Interviewer: The target is a glutaredoxin from Bacillota, with this sequence: MEKLTLYVGTTCPFCKKVESFMEDKGIDSVEIKNIDEDKEAREYLIEKGGKKQVPCLFIGDKPLYESLDIIKYLKENVA

The starting binder is a nanobody of 122 residues: EVQVVESGGGLVQPGGSLRLSCAASGFPEAFSEINDGWYRQAPGNQHERVAIITKFNETQYPDSVKGRFTISRDNAKNTGYLQMNSLKSEDTAVYYCATRARGETGILRWYWGQGTQVTVSS

Predicted starting complex, target first:
């Protein structure tokens, strides 16, 4: 229902935790945007998320920070 | 160079079978350590996942193909397969193999093939 978009950075260990969880579970329904290679993604994260912090999962237009909270959400609602 | 290449598409009658192949090459990761998937796109539609196999050999299928399509792979040959049985006209589409990996950049992304046409028609 809600569109899910994960914002990540290239050298971000907590982002890699979330990405690995998704790969381990075969989750491909979450779009991934890398703020180090996508200026529009970076600007969106700052404007709508309120800070340049990754990982950040957008549930629709609502940001969810912290890798462990993101993994919990994905486990309960997507996996 | 990191790439995946599909083969095995063609014209088949309803009720028939085809096996698609996905040859992977150039990935720094071992094929056994990455996920592989098949997607399709019919004219005028968005693409649809038809199968994924995880590095743990766990498979997922949408209801539209469940029981008819089987994804598998041969890690020694760096090749994935999609066995399509009991084909219907609704299965007509371009089929794409996709592998998600970090490659040399460290950025997790999908690597898509060029697609192979499957046409199910009398």
């Amino acid at each position: 229902m809600e569109k899910l978009t994960l914002y990540v950075g290239t050298t971000c260990p907590f982002c890699k935790k979330v990405e690995s969880f998704m790969e381990d579970k075969g989750i491909d329904s979450v779009e991934i945007k890398n703020i180090d290679e996508d200026k529009e993604a970076r600007e969106y994260l700052i404007e709508k998320g309120g800070k340049k912090q990754v990982p950040c999962l957008f549930i629709g237009d609502k940001p969810l920070y912290e890798s462990l909270d993101i993994i919990k959400y994905l486990k309960e609602n997507v996996a | 160079e990191v790439q995946v290449v599909e083969s095995g598409g063609g014209l088949v009658q309803p009720g028939g079978s085809l096996r698609l192949s996905c040859a992977a090459s150039g990935f720094p990761e071992a094929f056994s350590e990455i996920n592989d998937g098949w997607y399709r796109q019919a004219p005028g539609n968005q693409h649809e996942r038809v199968a994924i196999i995880t590095k743990f050999n766990e498979t997922q299928y949408p209801d539209s193909v469940k029981g008819r399509f089987t994804i598998s792979r041969d890690n020694a040959k760096n090749t994935g397969y999609l066995q399509m049985n009991s084909l219907k006209s609704e299965d007509t589409a371009v089929y794409y193999c996709a592998t998600r990996a970090r490659g040399e950049t460290g950025i997790l992304r999908w690597y898509w093939g060029q697609g192979t046409q499957v046409t199910v028609s009398s």

Where do the two meet?

Designer: The nanobody covers an acidic patch of the target: a helix carrying Glu19, Glu23 and Asp24, the following loop from Gly26 to Asp28, and nearby Ile32 and Glu37. All three of its CDR loops take part, along with some framework. Numbering runs sequentially along each chain and follows no antibody scheme. Every structure and binding effect here is predicted by computation, and none is measured.

Interviewer: What does the first mutation in the binder, F56K, do?

Designer: Predicted affinity falls. Phe56 in CDR2 rests against the target's Asp24, and with lysine there the complex cannot be modelled reliably, despite the complementary charge. The starting design remains the parent sequence, the best so far and the base for the next round.

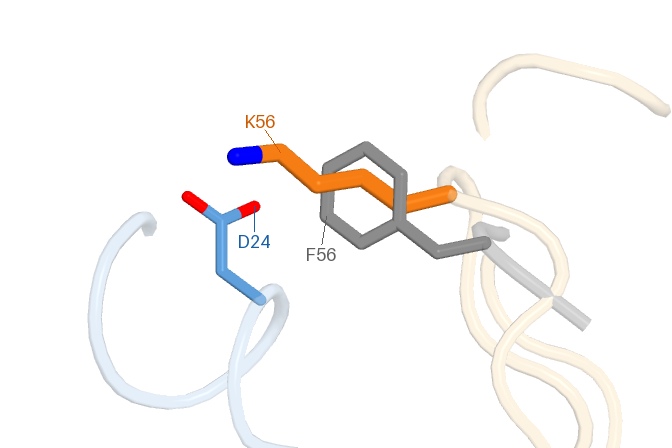
F56K is shown beside target Asp24, with the old side chain gray, the new one orange and the target blue. Here and below, any dashes link polar atoms that lie close in one sampled model; the discussion ignores those that don't recur across predictions.

Interviewer: What about R102Y, in CDR3?

Designer: Predicted affinity is far lower. The binder's Arg102 forms a salt bridge with target Glu19, which a neutral tyrosine cannot do. That loss is a likely cause, though the variant has no dependable pose to inspect.

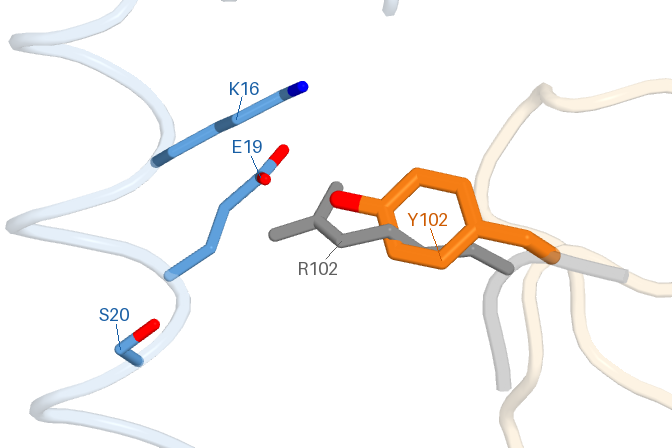
R102Y is laid onto the parent's pose near target Lys16, Glu19 and Ser20.

Interviewer: And I107Y, further along that loop?

Designer: Predicted affinity is about the same, so isoleucine stays. Ile107 lies against target Thr10 and Glu37, whereas tyrosine touches target Val8, Asn34 and Glu37, hydrogen bonding to the last. The binder's Arg102 gains a salt bridge to target Glu23, and its Leu108 reaches target Ile32. However, its Arg100 and Arg109 lose their bridges to target Glu23 and Glu37, respectively. The gains and losses seem to cancel.

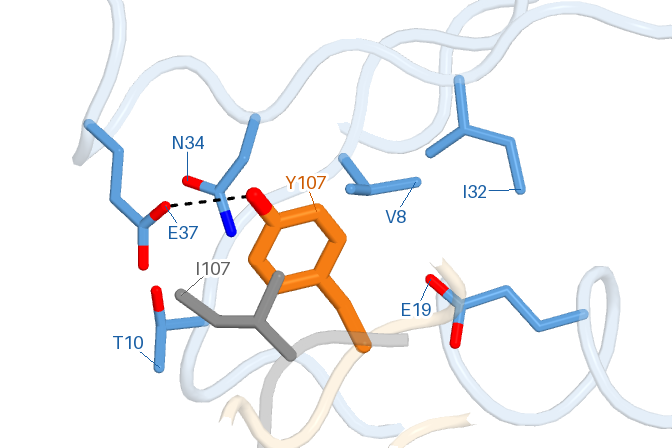
I107Y is shown with target residues including Val8, Thr10, Asn34 and Glu37.

Interviewer: How does R100Y fare?

Designer: Predicted affinity falls steeply. Arg100 in CDR3 pairs with target Glu23, hydrogen bonds to the backbone of target Ile27 and leans on target Ile32. Tyrosine probably cannot match that combination of flexible reach and a charged, hydrogen-donating tip, and its own contacts are uncertain.

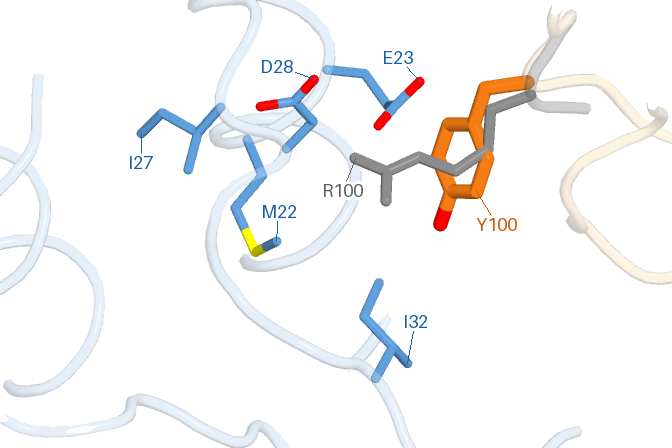
R100Y is overlaid on the parent's pose near target Glu23, Ile27 and Ile32.

Interviewer: What happens with L108N?

Designer: It gives much lower predicted affinity. Leu108 in CDR3 nestles against target Glu19 and Glu23, while the variant has no clear placement. Glutamates have nonpolar stems beneath their charged tips, and these may suit leucine better than a small polar amide.

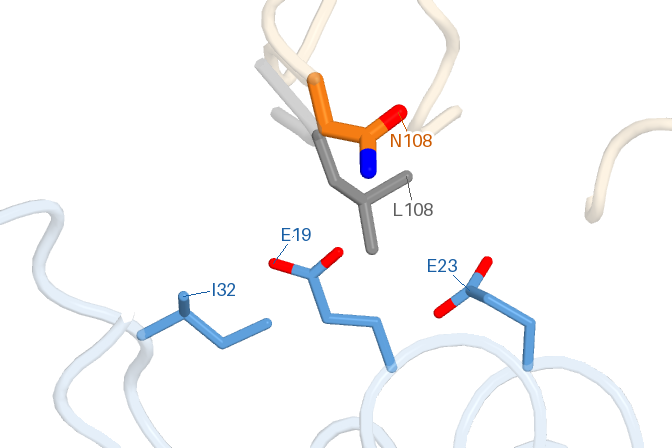
L108N is placed on the parent's pose beside target Glu19, Glu23 and Ile32.

Interviewer: Back at binder position 102, what does R102L do?

Designer: Predicted affinity falls a long way. Leucine retains some of arginine's hydrocarbon character but offers no charge to target Glu19, and no convincing complex emerges. Nonpolar bulk appears to be a poor substitute for that salt bridge.

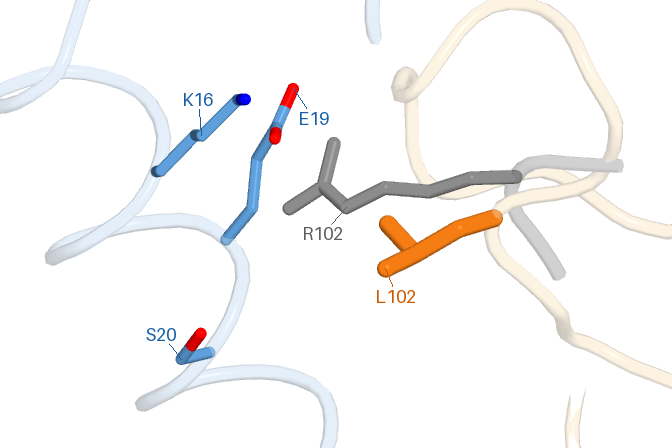
R102L sits on the parent's pose near target Lys16, Glu19 and Ser20.

Interviewer: This round combines N35H and R100H. What is the result?

Designer: Predicted affinity is far lower. Asn35 in CDR1 hydrogen bonds to the backbone of target Glu23, and the binder's Arg100 to that of target Ile27. Such bonds need precise geometry, which histidines may disturb. The variant's pose is unreliable, and the effects of the two mutations cannot be separated.

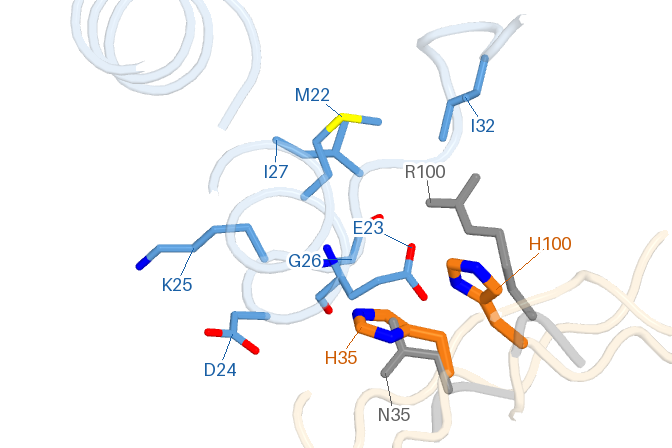
N35H and R100H are laid onto the parent's pose along target Met22 to Ile27 and Ile32.

Interviewer: And R102K together with R109H?

Designer: The pair sends predicted affinity much lower. In the parent sequence, these CDR3 arginines form salt bridges with target Glu19 and Glu37, respectively. Lysine is shorter and histidine mostly uncharged, so either link could suffer, but there is no trustworthy pose to show which.

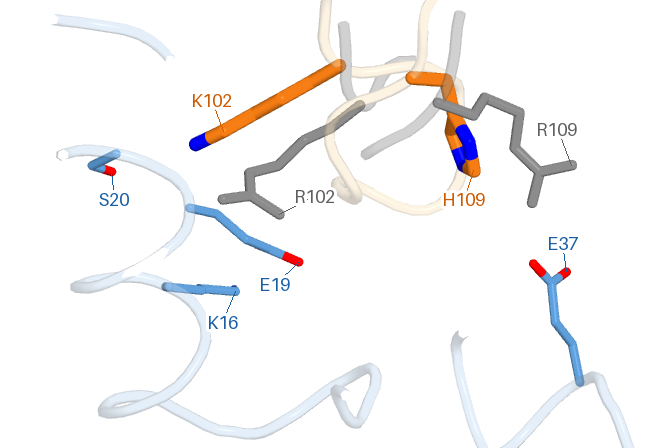
R102K and R109H are overlaid on the parent's pose near target Glu19 and Glu37.

Interviewer: What does L108R give?

Designer: A large fall in predicted affinity. Arginine might seem a natural partner for target Glu19 and Glu23, which the leucine touches, yet the modelled binder finds no definite position. Taken with the asparagine result, this suggests a spot that needs compact nonpolar packing.

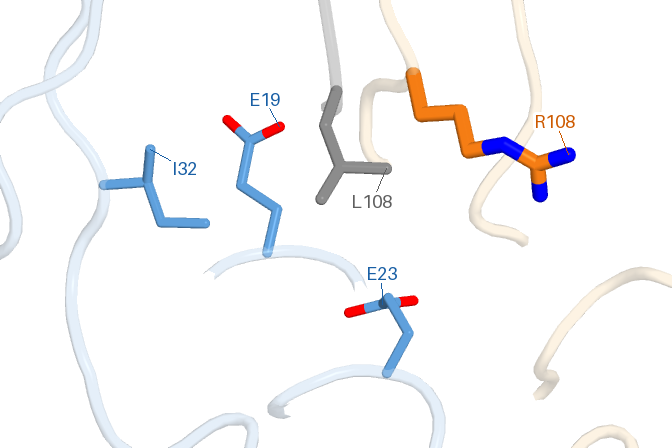
L108R is set on the parent's pose beside target Glu19, Glu23 and Ile32.

Interviewer: How does R102K do by itself?

Designer: Predicted affinity is far lower, and the pose is uncertain. Lysine keeps the positive charge, so the bridge to target Glu19 probably also depends on arginine's length or its broad guanidinium group. This mutation could account for the earlier fall with R109H, leaving that histidine's effect unknown.

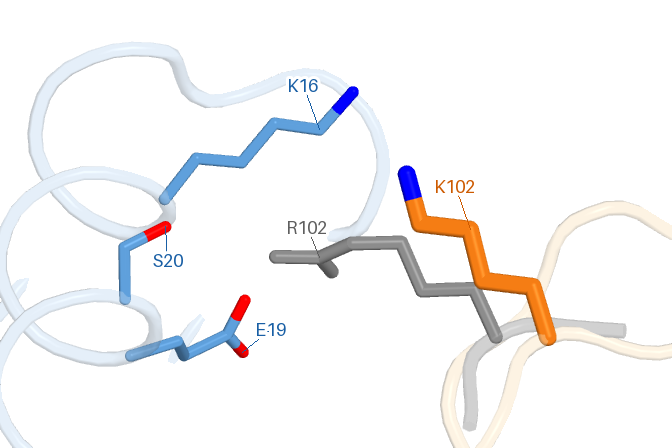
R102K is placed on the parent's pose near target Lys16, Glu19 and Ser20.

Interviewer: And R102H?

Designer: Again predicted affinity falls sharply, with no reliable set of new contacts. Histidine has neither arginine's reach nor its steady charge, so it is unlikely to preserve the pairing with target Glu19.

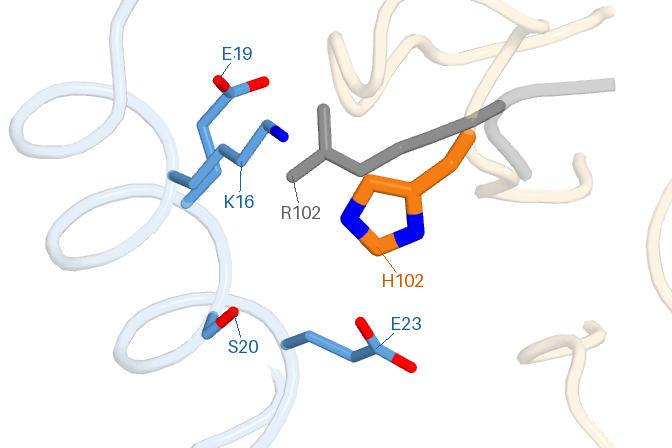
R102H is shown with target Lys16, Glu19, Ser20 and Glu23.

Interviewer: Moving to CDR2, what about I52N?

Designer: Predicted affinity is much lower. The binder's Ile52 sits against target Gly26, where the absence of a side chain lets it approach the backbone closely. Asparagine may fill that space poorly and be costly to shield from water, though the variant's structure is too uncertain to confirm this.

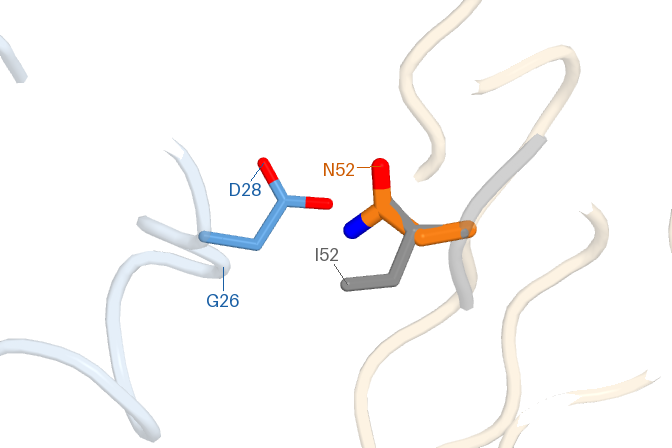
I52N is laid onto the parent's pose near target Gly26 and Asp28.

Interviewer: What comes of E29Q, in CDR1?

Designer: Predicted affinity rises, and this variant becomes the parent sequence. Neither Glu29 nor Gln29 in the binder makes lasting contact with the target, so contacts do not explain the gain. One possibility is weaker long-range repulsion from the acidic site.

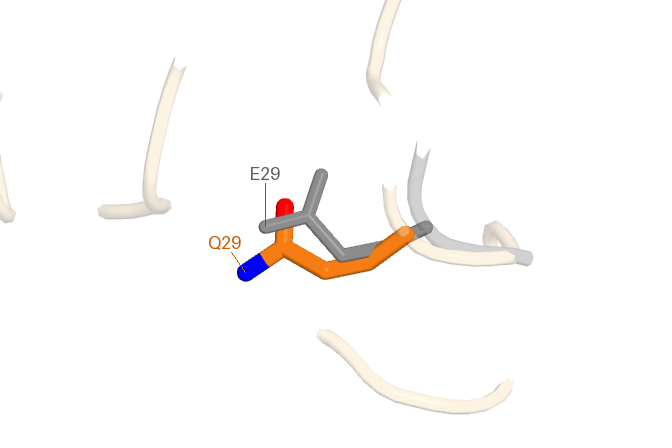
E29Q is shown with no target residue close enough to draw.

Interviewer: On that parent, how do R102Y and T105L fare together?

Designer: Predicted affinity falls heavily, and the binder's placement becomes unclear. Thr105 in CDR3 only grazes target Thr10, while the binder's Arg102 supplies the bridge to target Glu19. R102Y alone is already very costly, so this says little about leucine at 105.

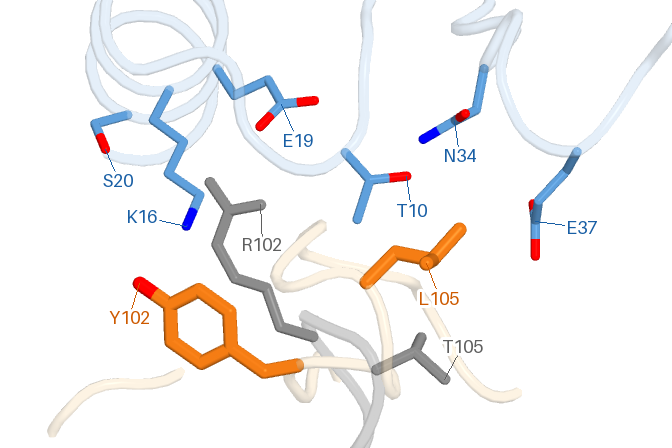
R102Y and T105L are overlaid on the parent's pose near target Thr10, Glu19 and Glu37.

Interviewer: What about K55H with I107Q?

Designer: That combination has far lower predicted affinity. Lys55 in CDR2 forms a salt bridge with target Asp24, and the binder's Ile107 touches target Thr10 and Glu37. Lost charge, lost nonpolar packing or both could be responsible, and no dependable structure settles it.

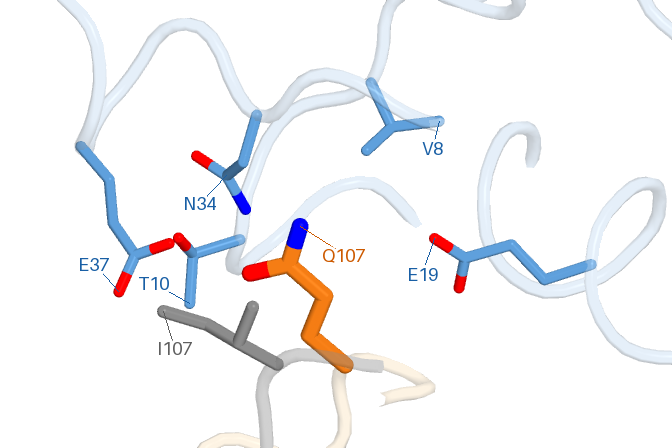
I107Q is set on the parent's pose near target Thr10, Asn34 and Glu37.

Interviewer: And K55R with F56K?

Designer: Predicted affinity is far higher, and both mutations enter the parent sequence. Where the binder's Lys55 pairs with target Asp24, Arg55 bridges both Glu23 and Asp24 and also lies against Glu23. The binder's Lys56 rests on target Asp24, as phenylalanine does. Elsewhere, binder Leu108 gains contact with target Ile32, while binder Arg100 lets go of target Glu23.

Since F56K alone lowers predicted affinity, Arg55 probably drives the gain by spanning neighboring acids. K55R has no round of its own, so whether Lys56 helps beside it remains open.

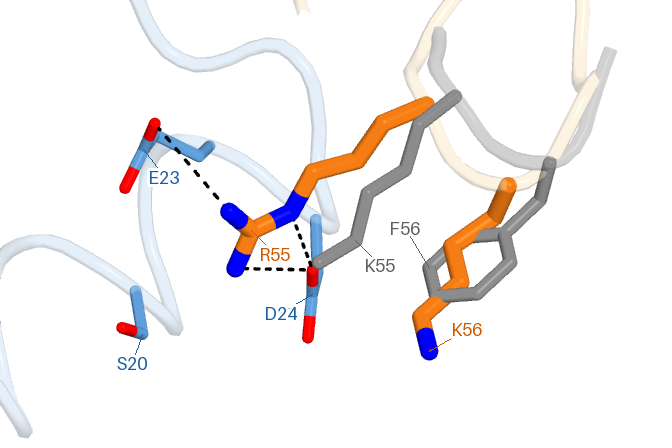
K55R and F56K are shown with target Ser20, Glu23 and Asp24.

Interviewer: What does G103D do in CDR3?

Designer: Predicted affinity rises, and the mutation is carried forward. Neither glycine nor aspartate here touches the target consistently, which leaves the gain unexplained by contacts. Replacing a flexible glycine might steady the loop. It also adds negative charge, so a more positive binder is not always favored.

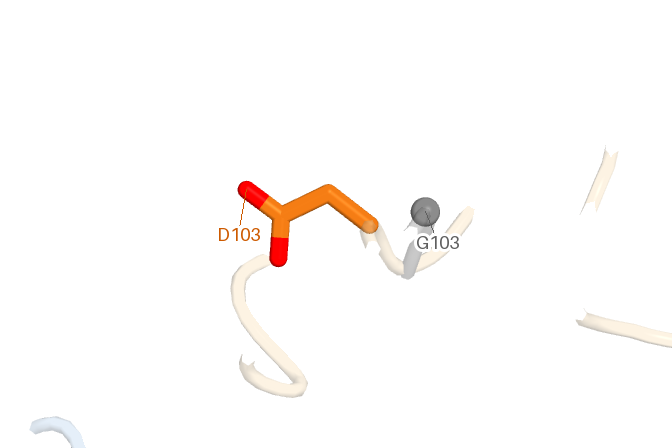
G103D is shown without target residues, as none is near enough.

Interviewer: How about W110L?

Designer: Predicted affinity is lower, so tryptophan stays. Trp110 in CDR3 lies against target Asp28, whereas leucine keeps no regular contact. The binder's Arg100 gains a salt bridge to that aspartate but loses its hydrogen bonds to the target backbone at Ile27 and Val30. Framework Arg49 also stops packing against the aspartate. The large ring may help hold these binder side chains in place.

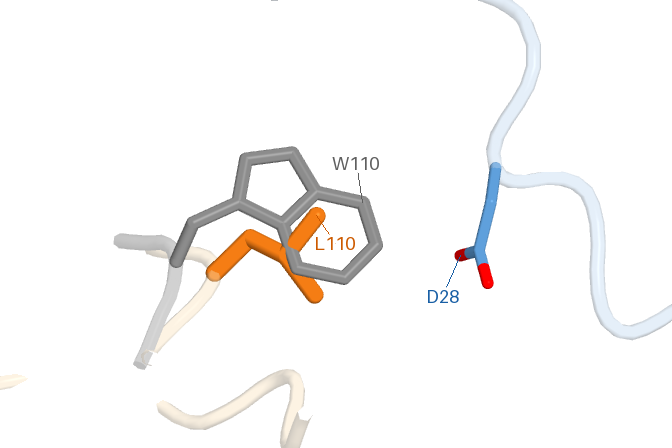
W110L is shown beside target Asp28.

Interviewer: What happens with R102F and R109Q?

Designer: Predicted affinity falls a long way, and the parent sequence stands. Its Arg102 now bridges target Glu19 and Glu23, despite the like charge of target Lys16 nearby. Phe102 merely rests on Glu19, and the binder's Gln109 gives up the bridge to target Glu37. Binder Arg100 takes over target Glu23 from binder Arg55 and loses its backbone bond to target Val30. The missing charge pairs probably matter, though each mutation's share is unknown.

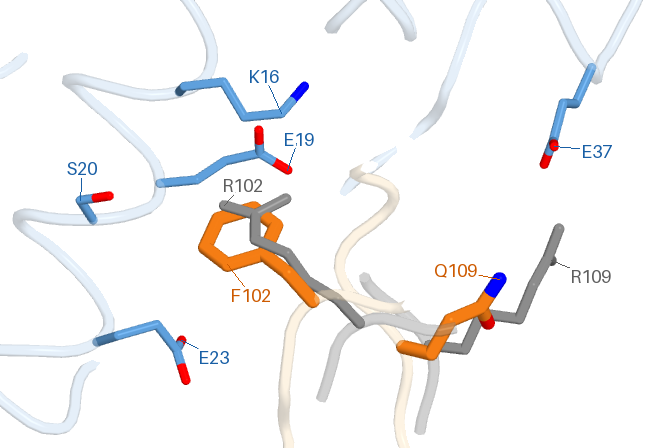
R102F and R109Q are shown with target residues including Glu19, Glu23 and Glu37.

Interviewer: Which design comes out best overall?

Designer: The one carrying E29Q, K55R, F56K and G103D, with far higher predicted affinity than the start and a confidently modelled interface. Its sequence is: EVQVVESGGGLVQPGGSLRLSCAASGFPQAFSEINDGWYRQAPGNQHERVAIITRKNETQYPDSVKGRFTISRDNAKNTGYLQMNSLKSEDTAVYYCATRARDETGILRWYWGQGTQVTVSS

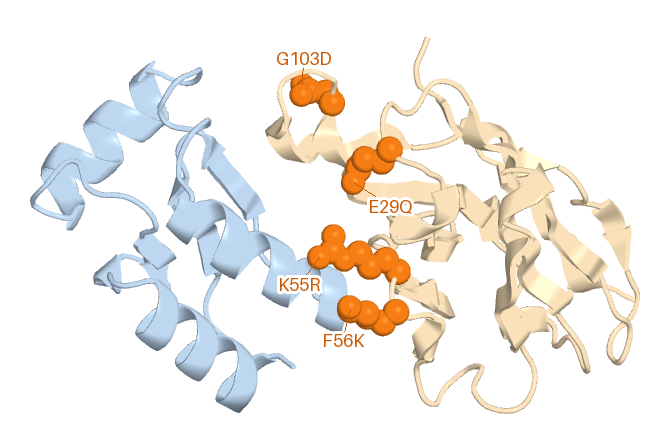
The final complex shows the target in pale blue and the binder in pale orange, with side chains that differ from the start as orange spheres.

Interviewer: So what does this target want from a binder?

Designer: The predictions favor arginines that span the target's acidic helix: binder Arg55 across Glu23 and Asp24, and binder Arg102 across Glu19 and Glu23. They also favor keeping the binder's Arg100, which hydrogen bonds to the target backbone at Ile27 and Val30. Around these, they favor nonpolar packing, with binder Ile52 on target Gly26, binder Leu108 on target Glu19 and Ile32, and binder Trp110 on target Asp28.

The best design also keeps polar contacts whose individual worth is untested. Binder Asn35 and Gln60 bond to the target backbone, binder Tyr39 and Arg49 hold target Asp28, and binder Arg109 pairs with target Glu37. Binder position 107 accepts isoleucine or tyrosine, and away from direct contact, glutamine at 29 and aspartate at 103 are preferred.

The predictions argue against replacing the binder's Arg100 or Arg102, even with lysine at 102, and against asparagine at 52, polar or charged residues at 108, or shrinking 110 to leucine. Even on this acidic surface, positive charge seems to help only where the side chain's length and shape fit.